Designing a nanobody against a bacterial serine/threonine protein kinase

An exposed phenylalanine on a beta strand marks this site on a bacterial serine/threonine protein kinase. Around its ring lie hydrophobic side chains, polar and acidic groups, and stretches of backbone open to hydrogen bonding.

The target sequence, possibly a single domain of the protein: MFSQTQTLNMAFPNQTIYNAGQAGQGTAPATVDFVALSPNEYNVTEAQGTATFPISGISKVRNNDGGTTFNGEVRAVTDGFKPSDGQQIKVSLVLRDKQGAIIYGEMAFVDWPDNGQSMPFSILVYDLPDYTSYESYAQIW

The starting nanobody: QVQLVESGGGLVQVGGSLRLSCVVSGSVSRLNFMGWYRQAPGKRREMVADINRHGGTLYAGSVKGRFTISRDNAKKTSYLQMNNVKPEDTGVYYCRLMTQSTYWGQGTQVTVSS

A model of the two together, with the target as the first chain:
């Protein structure tokens, strides 16, 4: 038995966050439990303003070495939010099967864009599963 | 350009130890995640261990308790300490850096012999 904890450092009101990642290889577990842990109240601060992170230009390229590169661009659209020094955006690549289930995920971490610029990201993956669709989501990091 | 260079691979006897290193060179603003993957012949490349820039770690179930990942941010280096190695640990070990782009090393061969 093993467990993994991922911390969401910030969330905006009514935000839907997609979390897709990789776990270690081995015999598939008989069960998987997901538990949402409440933050410790004295470690929580109120965000000032909000931001959204539109993604555009999503494409993929099969590389000569057998890998697949997923490319795209992300920008930040703020409404009162001021990023801290070193603030980043997490981009998640999500692959789904024909039933719509998420079957693979990967990430990229983009520095906060200057003056609304679109910032490129590039996710290189080997040994992709059989998937029907792919999409990307972004969230504050 | 960004390059990842692995070192420390080679032959190791069952139950022995080996330490792999991965040095990142080139211009990169952040080392968000550094990880180690491995690939045996005819198998998919699988995650072995990953470490974020704050020291949080993730291990494959097959190596937990035997392998330890660490990083030195000043040296832009990650380490994989492999203890009590088993024949199934044989394969090519790749380091990976995740930033706004994914970077992979060329790989280093680890062979566990009886």
């Amino acid at each position: 038995m093993f467990s993994q904890t991922q911390t969401l450092n910030m969330a905006f009101p009514n935000q839907t966050i997609y979390n897709a990642g990789q776990a270690g290889q081995g015999t598939a577990p008989a069960t998987v439990d997901f538990v949402a842990l409440s933050p410790n109240e004295y470690n929580v601060t109120e965000a000032q303003g909000t931001a959204t992170f539109p993604i555009s230009g999503i494409s993929k390229v099969r590389n000569n070495d057998g890998g697949t590169t997923f490319n795209g661009e992300v920008r930040a659209v703020t409404d009162g939010f001021k990023p801290s020094d070193g603030q980043q955006i997490k981009v998640s690549l999500v692959l789904r099967d024909k039933q719509g289930a998420i079957i693979y995920g990967e990430m990229a971490f983009v520095d906060w864009p200057d003056n609304g610029q679109s910032m490129p990201f590039s996710i290189l993956v080997y040994d992709l599963p059989d998937y029907t669709s792919y999409e990307s989501y972004a969230q504050i990091w | 350009q960004v390059q990842l260079v692995e070192s420390g691979g080679g032959l190791v006897q069952v139950g022995g130890s080996l330490r792999l290193s991965c040095v990142v060179s080139g211009s990169v603003s952040r080392l968000n995640f550094m990880g180690w993957y491995r690939q045996a012949p005819g198998k998919r490349r699988e995650m072995v261990a990953d470490i974020n820039r704050h020291g949080g770690t993730l291990y494959a179930g097959s190596v937990k308790g035997r392998f330890t990942i660490s990083r030195d941010n000043a040296k832009k280096t990650s380490y994989l300490q492999m203890n009590n190695v088993k024949p199934e640990d044989t394969g090519v070990y790749y380091c990976r850096l995740m930033t706004q782009s994914t970077y992979w090393g060329q790989g280093t061969q680890v062979t566990v012999s009886s």

All structures and binding effects here come from computation, not experiment. Numbering runs sequentially along each chain and follows no antibody scheme.

That phenylalanine is the target's Phe109. At the start, the binder's Asn32, Phe33 and Met98 rest against it, while the CDR3 backbone hydrogen-bonds to the backbone of target Phe109 and Ser122. Each candidate is made from the incumbent, the best design so far, and compared with it.

1. For this binder, Ser29 to Tyr together with Arg53 to Pro is predicted to hinder binding severely. In the incumbent, Ser29 of CDR1 hydrogen-bonds to target Asp111, and Arg53 of CDR2 only grazes target Gln88. The candidate has no reliable modelled complex, so the tyrosine's bulk and the proline's rigidity both remain possible causes. Neither is kept.

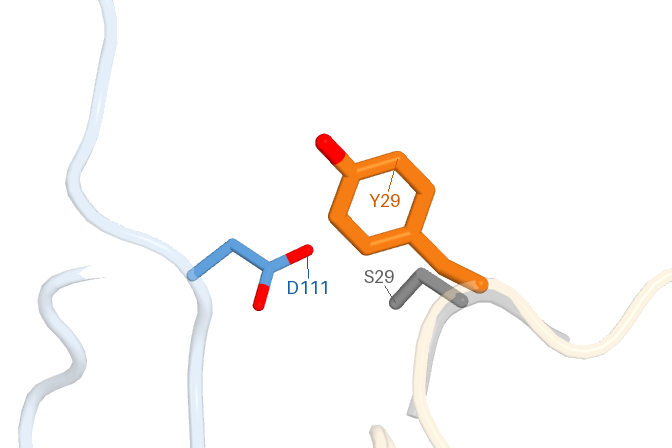
Ser29 to Tyr is overlaid on the incumbent's pose, with the old side chain gray, the new one orange and target Asp111 blue. Throughout, dashed lines are the polar contacts of just the one model drawn; the text follows the consensus of the predictions, so the two can differ.

2. With Asn32 to Asp included, the binder is expected to fall far short of the incumbent. Asn32, in CDR1, hydrogen-bonds to target Gln88 and lies against Phe109, whereas the aspartate candidate cannot be placed with confidence. Size hardly changes, which suggests that the added charge or the lost amide donor is responsible. Asn32 stays.

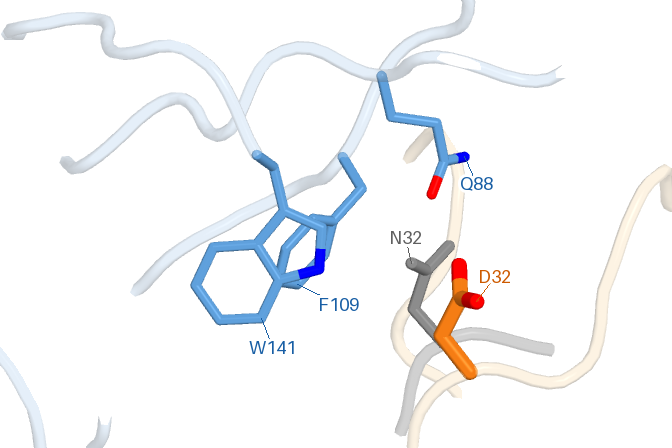
Asn32 to Asp is shown with target Gln88, Phe109 and Trp141.

3. For Thr99 to Ile, the computed binding verdict is strongly unfavorable. This CDR3 threonine bonds backbone to backbone with target Phe109. Isoleucine could in principle do the same, yet no dependable pose emerges, so the contacts do not explain the loss. Thr99 stays.

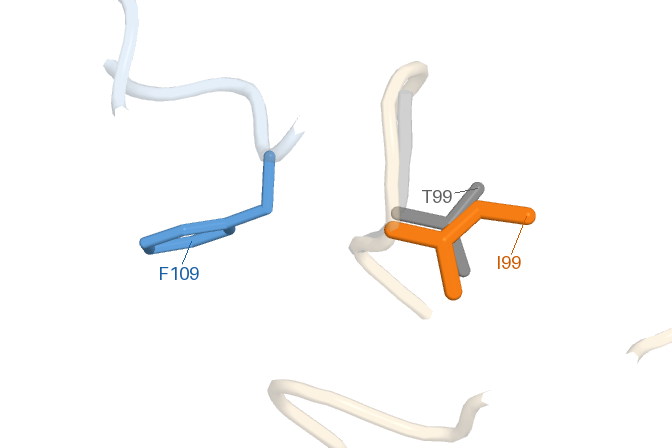
Thr99 to Ile is overlaid on the incumbent's pose beside target Phe109.

4. Gln100 to Leu is modelled as sharply affinity-lowering. Gln100, in CDR3, pairs its backbone with those of target Phe109 and Ser122 and touches Val110. With leucine the binding mode becomes uncertain, perhaps because a branched, nonpolar side chain fits poorly beside these strands. The substitution is dropped.

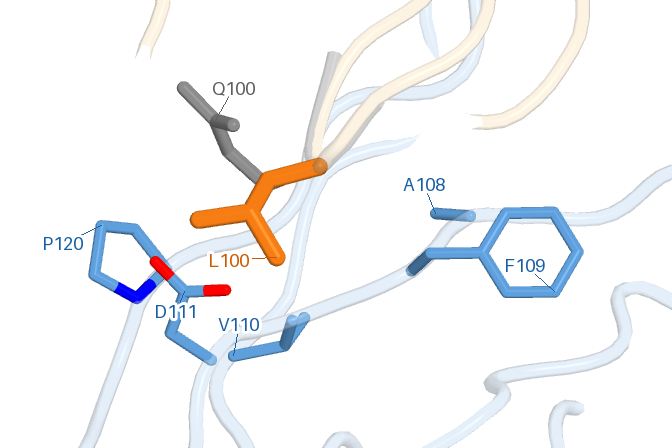
Gln100 to Leu is overlaid on the incumbent's pose among target Ala108, Phe109, Val110, Asp111 and Pro120.

5. Against the incumbent, Asn32 to Tyr with Thr99 to Leu is predicted to give a far poorer binder. Both original residues engage target Phe109, and the candidate yields no trustworthy complex. A tyrosine may crowd the space near target Gln88, but its effect cannot be separated from the leucine's. Both are discarded.

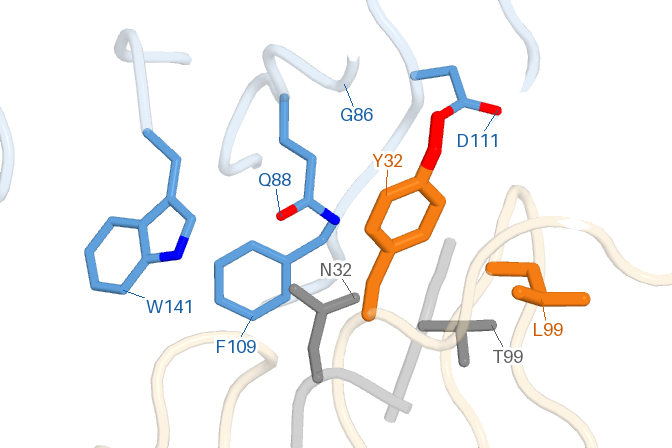
Asn32 to Tyr and Thr99 to Leu are shown with target Gly86, Gln88, Phe109, Asp111 and Trp141.

6. In this binder, Asn32 to Met is predicted to hinder binding greatly. Methionine might seem a good neighbor for target Phe109, but it is longer than asparagine and a poor hydrogen-bond partner for Gln88. Either could explain why no convincing pose appears. The incumbent stands.

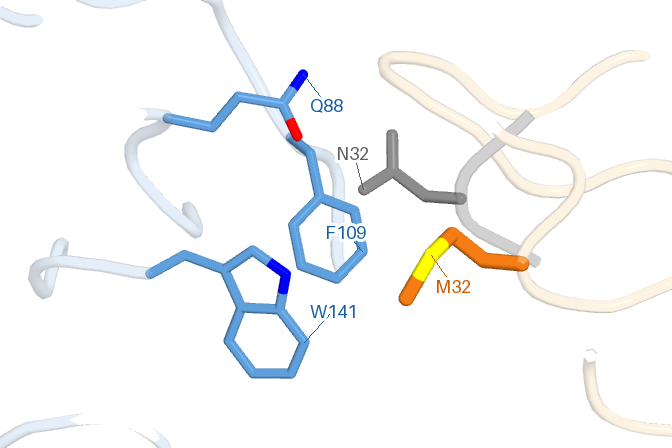
Asn32 to Met is shown with target Gln88, Phe109 and Trp141.

7. With Asn32 to Thr in place, the binder is expected to track the incumbent closely. Threonine, also small, neutral and polar, preserves the bond to target Gln88 and the contact with Phe109. Hydrogen bonds from binder Arg30 to target Gly86 and binder Tyr37 to target Gln22 disappear at little apparent cost. Asn32 is retained.

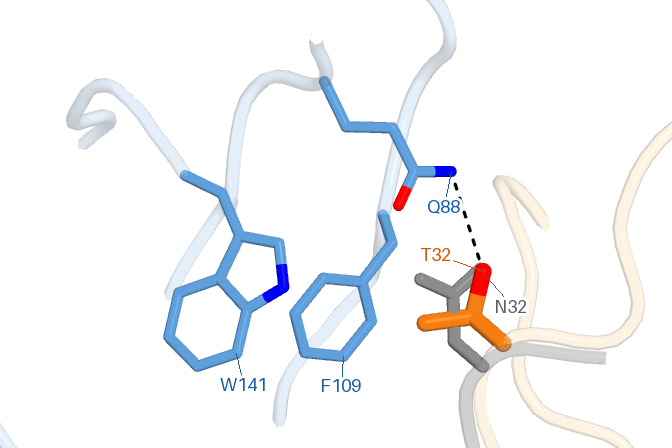
Asn32 to Thr is shown with target Gln88, Phe109 and Trp141.

8. For Arg30 to Phe with Thr102 to Ala, the predicted binding verdict is heavily unfavorable. Arg30 of CDR1 hydrogen-bonds to target Gly86 and Gln88 and forms a salt bridge with Asp111; Thr102 of CDR3 bonds to the backbone of target Ser122 and Leu124. The candidate has no secure pose, and losing either polar side chain could be the reason. Neither substitution advances.

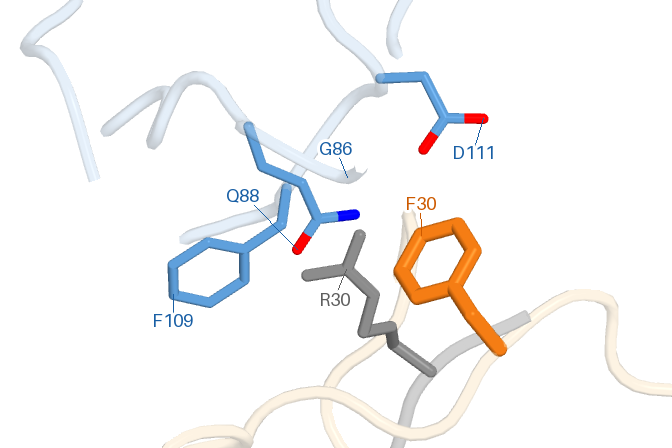
Arg30 to Phe is shown with target Gly86, Gln88, Phe109 and Asp111.

9. Against the incumbent, Asn52 to Phe with Ser101 to Arg is predicted to make a better binder. In CDR2, Asn52 has no consistent partner, but phenylalanine reaches target Trp141. In CDR3, Ser101 only brushes target Ser122, while arginine lies against it. Binder Gln39 also gains a hydrogen bond to target Asp127, as binder Tyr37 loses its bond to Gln22. The added packing plausibly helps, though neither substitution can be credited alone. This candidate becomes the incumbent.

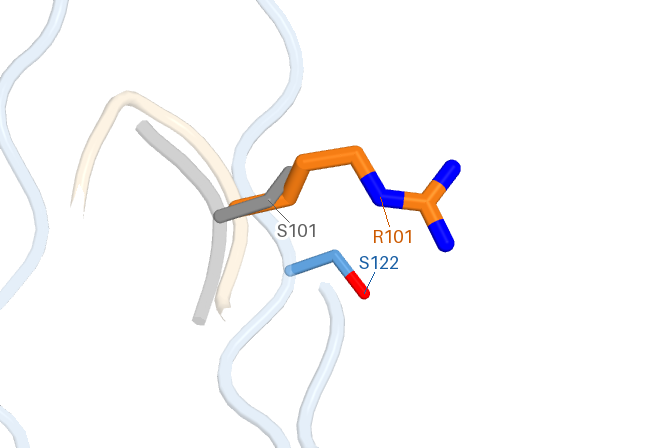
Ser101 to Arg is shown with target Ser122.

10. For this binder, Met98 to Ala is predicted to help binding. The CDR3 methionine presses on target Met107 and Phe109, which alanine scarcely reaches, and elsewhere binder Lys64 gains a hydrogen bond to the backbone of target Ser3. Reduced local contact does not itself explain a gain; possibly the smaller residue lets the binder seat more comfortably. Ala98 is carried forward.

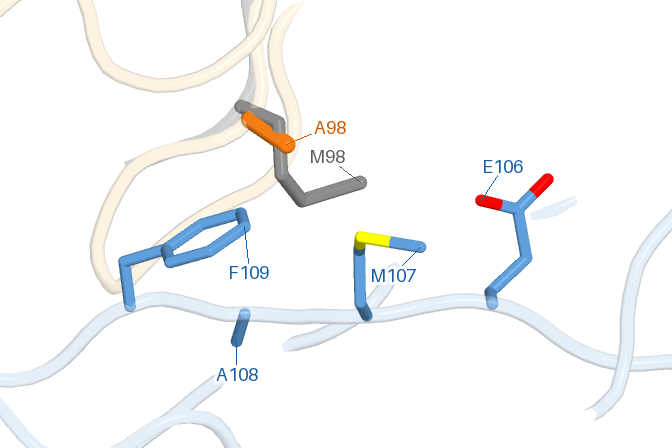
Met98 to Ala is shown with target Glu106, Met107, Ala108 and Phe109.

11. Carrying Phe33 to Glu and Tyr59 to Phe, the binder is expected to stay level with the incumbent. Glu33 in CDR1 keeps the contacts with target Met107 and Phe109 but brings a like charge near Glu106. Position 59 in CDR2 bonds to target Gln4 through its backbone either way. Binder Ala98 now meets Phe109, while binder Arg30 loses its bond to target Gln88. Gains and losses may cancel, and the incumbent stays.

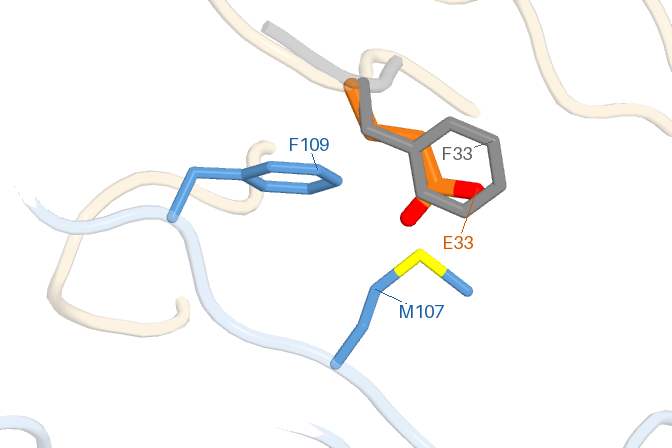
Phe33 to Glu is shown with target Met107 and Phe109.

12. For Phe33 to Leu, the computed binding verdict is favorable. Leucine covers target Met107 and Phe109 as phenylalanine does, and binder Lys64 gains contact with target Phe2. A ring seems unnecessary here: leucine may fit more easily, without the charge that glutamate brings. Leu33 joins the incumbent.

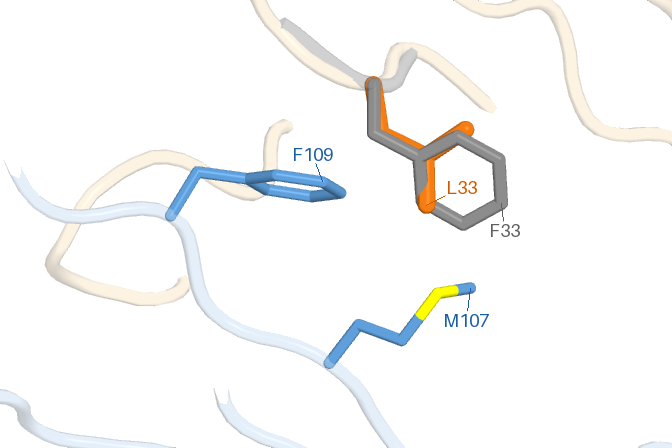
Phe33 to Leu is shown with target Met107 and Phe109.

13. Against the incumbent, Ala98 to Pro with Thr99 to Ile is predicted to leave a much poorer binder. Pro98 sits more closely on target Met107 and Phe109 and takes over the backbone bond to Phe109, while Ile99 hardly meets the target. Despite new hydrogen bonds from binder Ser29 and Thr102, binder Phe52 leaves target Met107 and Phe109, and Arg30 loses its bond to target Gln88. Candidate 3 makes isoleucine a suspect, though proline may contribute. Both are dropped.

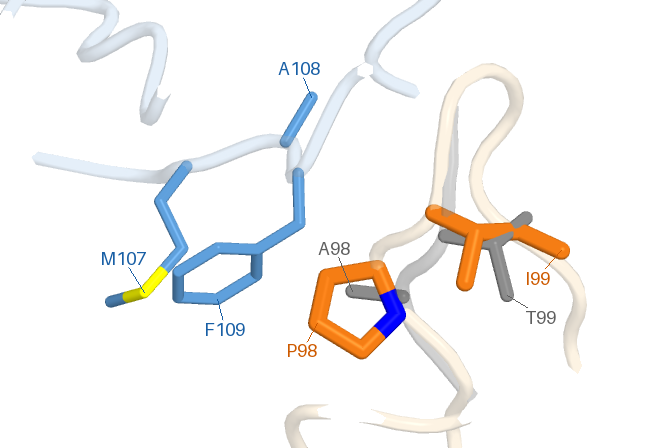
Ala98 to Pro and Thr99 to Ile are shown with target Met107, Ala108 and Phe109.

14. In this binder, Asn32 to Leu is predicted to hinder binding badly. Leucine still touches target Gln88 and Phe109 but forfeits the hydrogen bond to Gln88. Binder Arg30 also loses contacts with target Gly86 and Gln88, and binder Arg45 its backbone bond to Asp127. Packing alone appears insufficient here, and Asn32 stays.

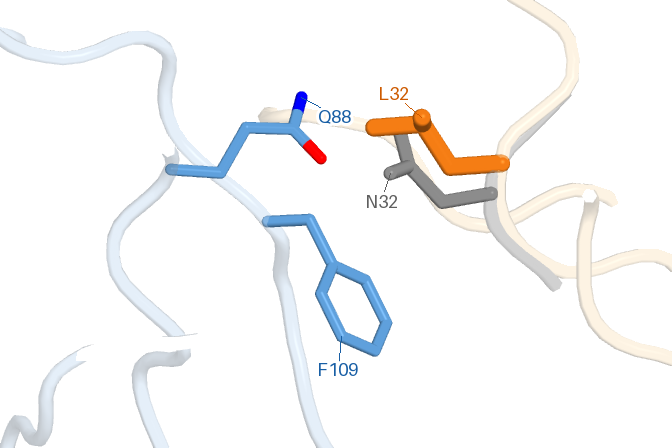
Asn32 to Leu is shown with target Gln88 and Phe109.

15. With Thr102 to Asp included, the binder is expected to trail the incumbent by a wide margin. Threonine bonds to the backbone of target Ser122 and Leu124 and nestles against Ile123 and Leu124. Aspartate gives no credible pose, probably because a charge suits these hydrophobic neighbors poorly. Thr102 is kept.

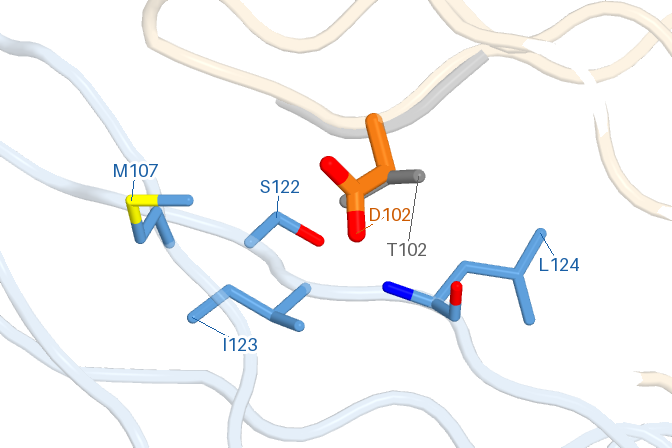
Thr102 to Asp is overlaid on the incumbent's pose with target Met107, Ser122, Ile123 and Leu124.

16. For Leu58 to His, the predicted binding verdict is neutral. This CDR2 position trades contact with target Gln6 for contact with Gln4, suggesting that the target's polar loop accommodates either side chain. The incumbent keeps Leu58.

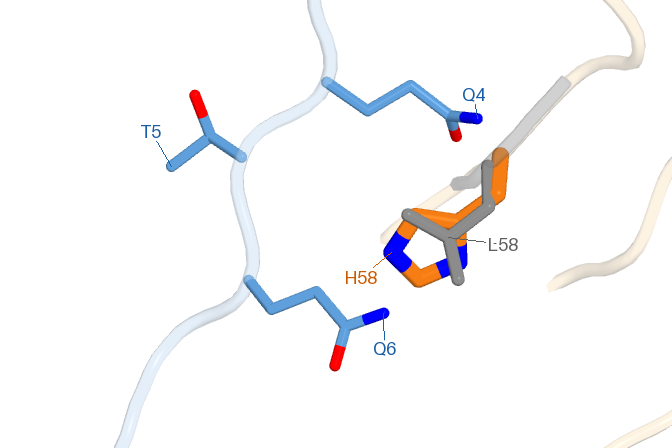
Leu58 to His is shown with target Gln4, Thr5 and Gln6.

17. Asn32 to Thr, made on the present incumbent, is modelled as affinity-preserving. Threonine again keeps the bond to target Gln88 and the contact with Phe109. Binder Ser29 gains a bond to target Asp111, while binder Arg30 loses its bonds to Gly86 and Gln88, and binder Phe52 its contact with Met107. The incumbent keeps Asn32.

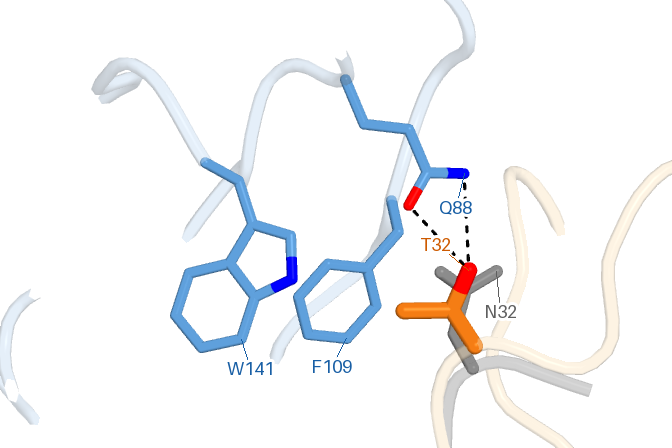
Asn32 to Thr is shown beside target Gln88, Phe109 and Trp141.

The best design overall carries Phe33 to Leu, Asn52 to Phe, Met98 to Ala and Ser101 to Arg. It is predicted to bind far better than the starting nanobody, with a confidently modelled interface.

Its sequence: QVQLVESGGGLVQVGGSLRLSCVVSGSVSRLNLMGWYRQAPGKRREMVADIFRHGGTLYAGSVKGRFTISRDNAKKTSYLQMNNVKPEDTGVYYCRLATQRTYWGQGTQVTVSS

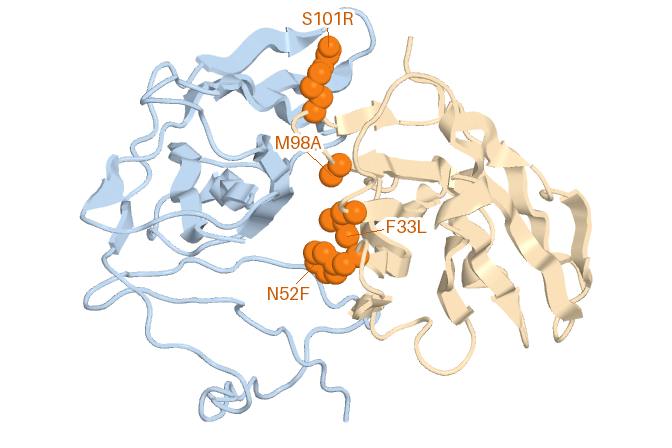
The whole final complex shows the target in pale blue, the binder in pale orange and the side chains that differ from the start as orange spheres.

The predictions favor a binder whose CDR3 backbone pairs with target Phe109 and Ser122, using Thr99, Gln100 and Thr102. Around target Met107, Phe109 and Trp141, they favor hydrophobic cover of the appropriate size: leucine at binder position 33, a small alanine at 98, and phenylalanine at 52, tested only alongside Arg101. Position 32 does best with a small, neutral hydrogen-bonding residue, asparagine or threonine, facing target Gln88. In the model, binder Arg30 also holds Gln88, binder Arg96 pairs with target Glu106, and the framework rests on target Leu124, Tyr126 and Asp127.

The predictions disfavor aspartate at binder positions 32 and 102, and hydrophobic replacements at 32, 99 and 100, even where the original residue bonds through its backbone.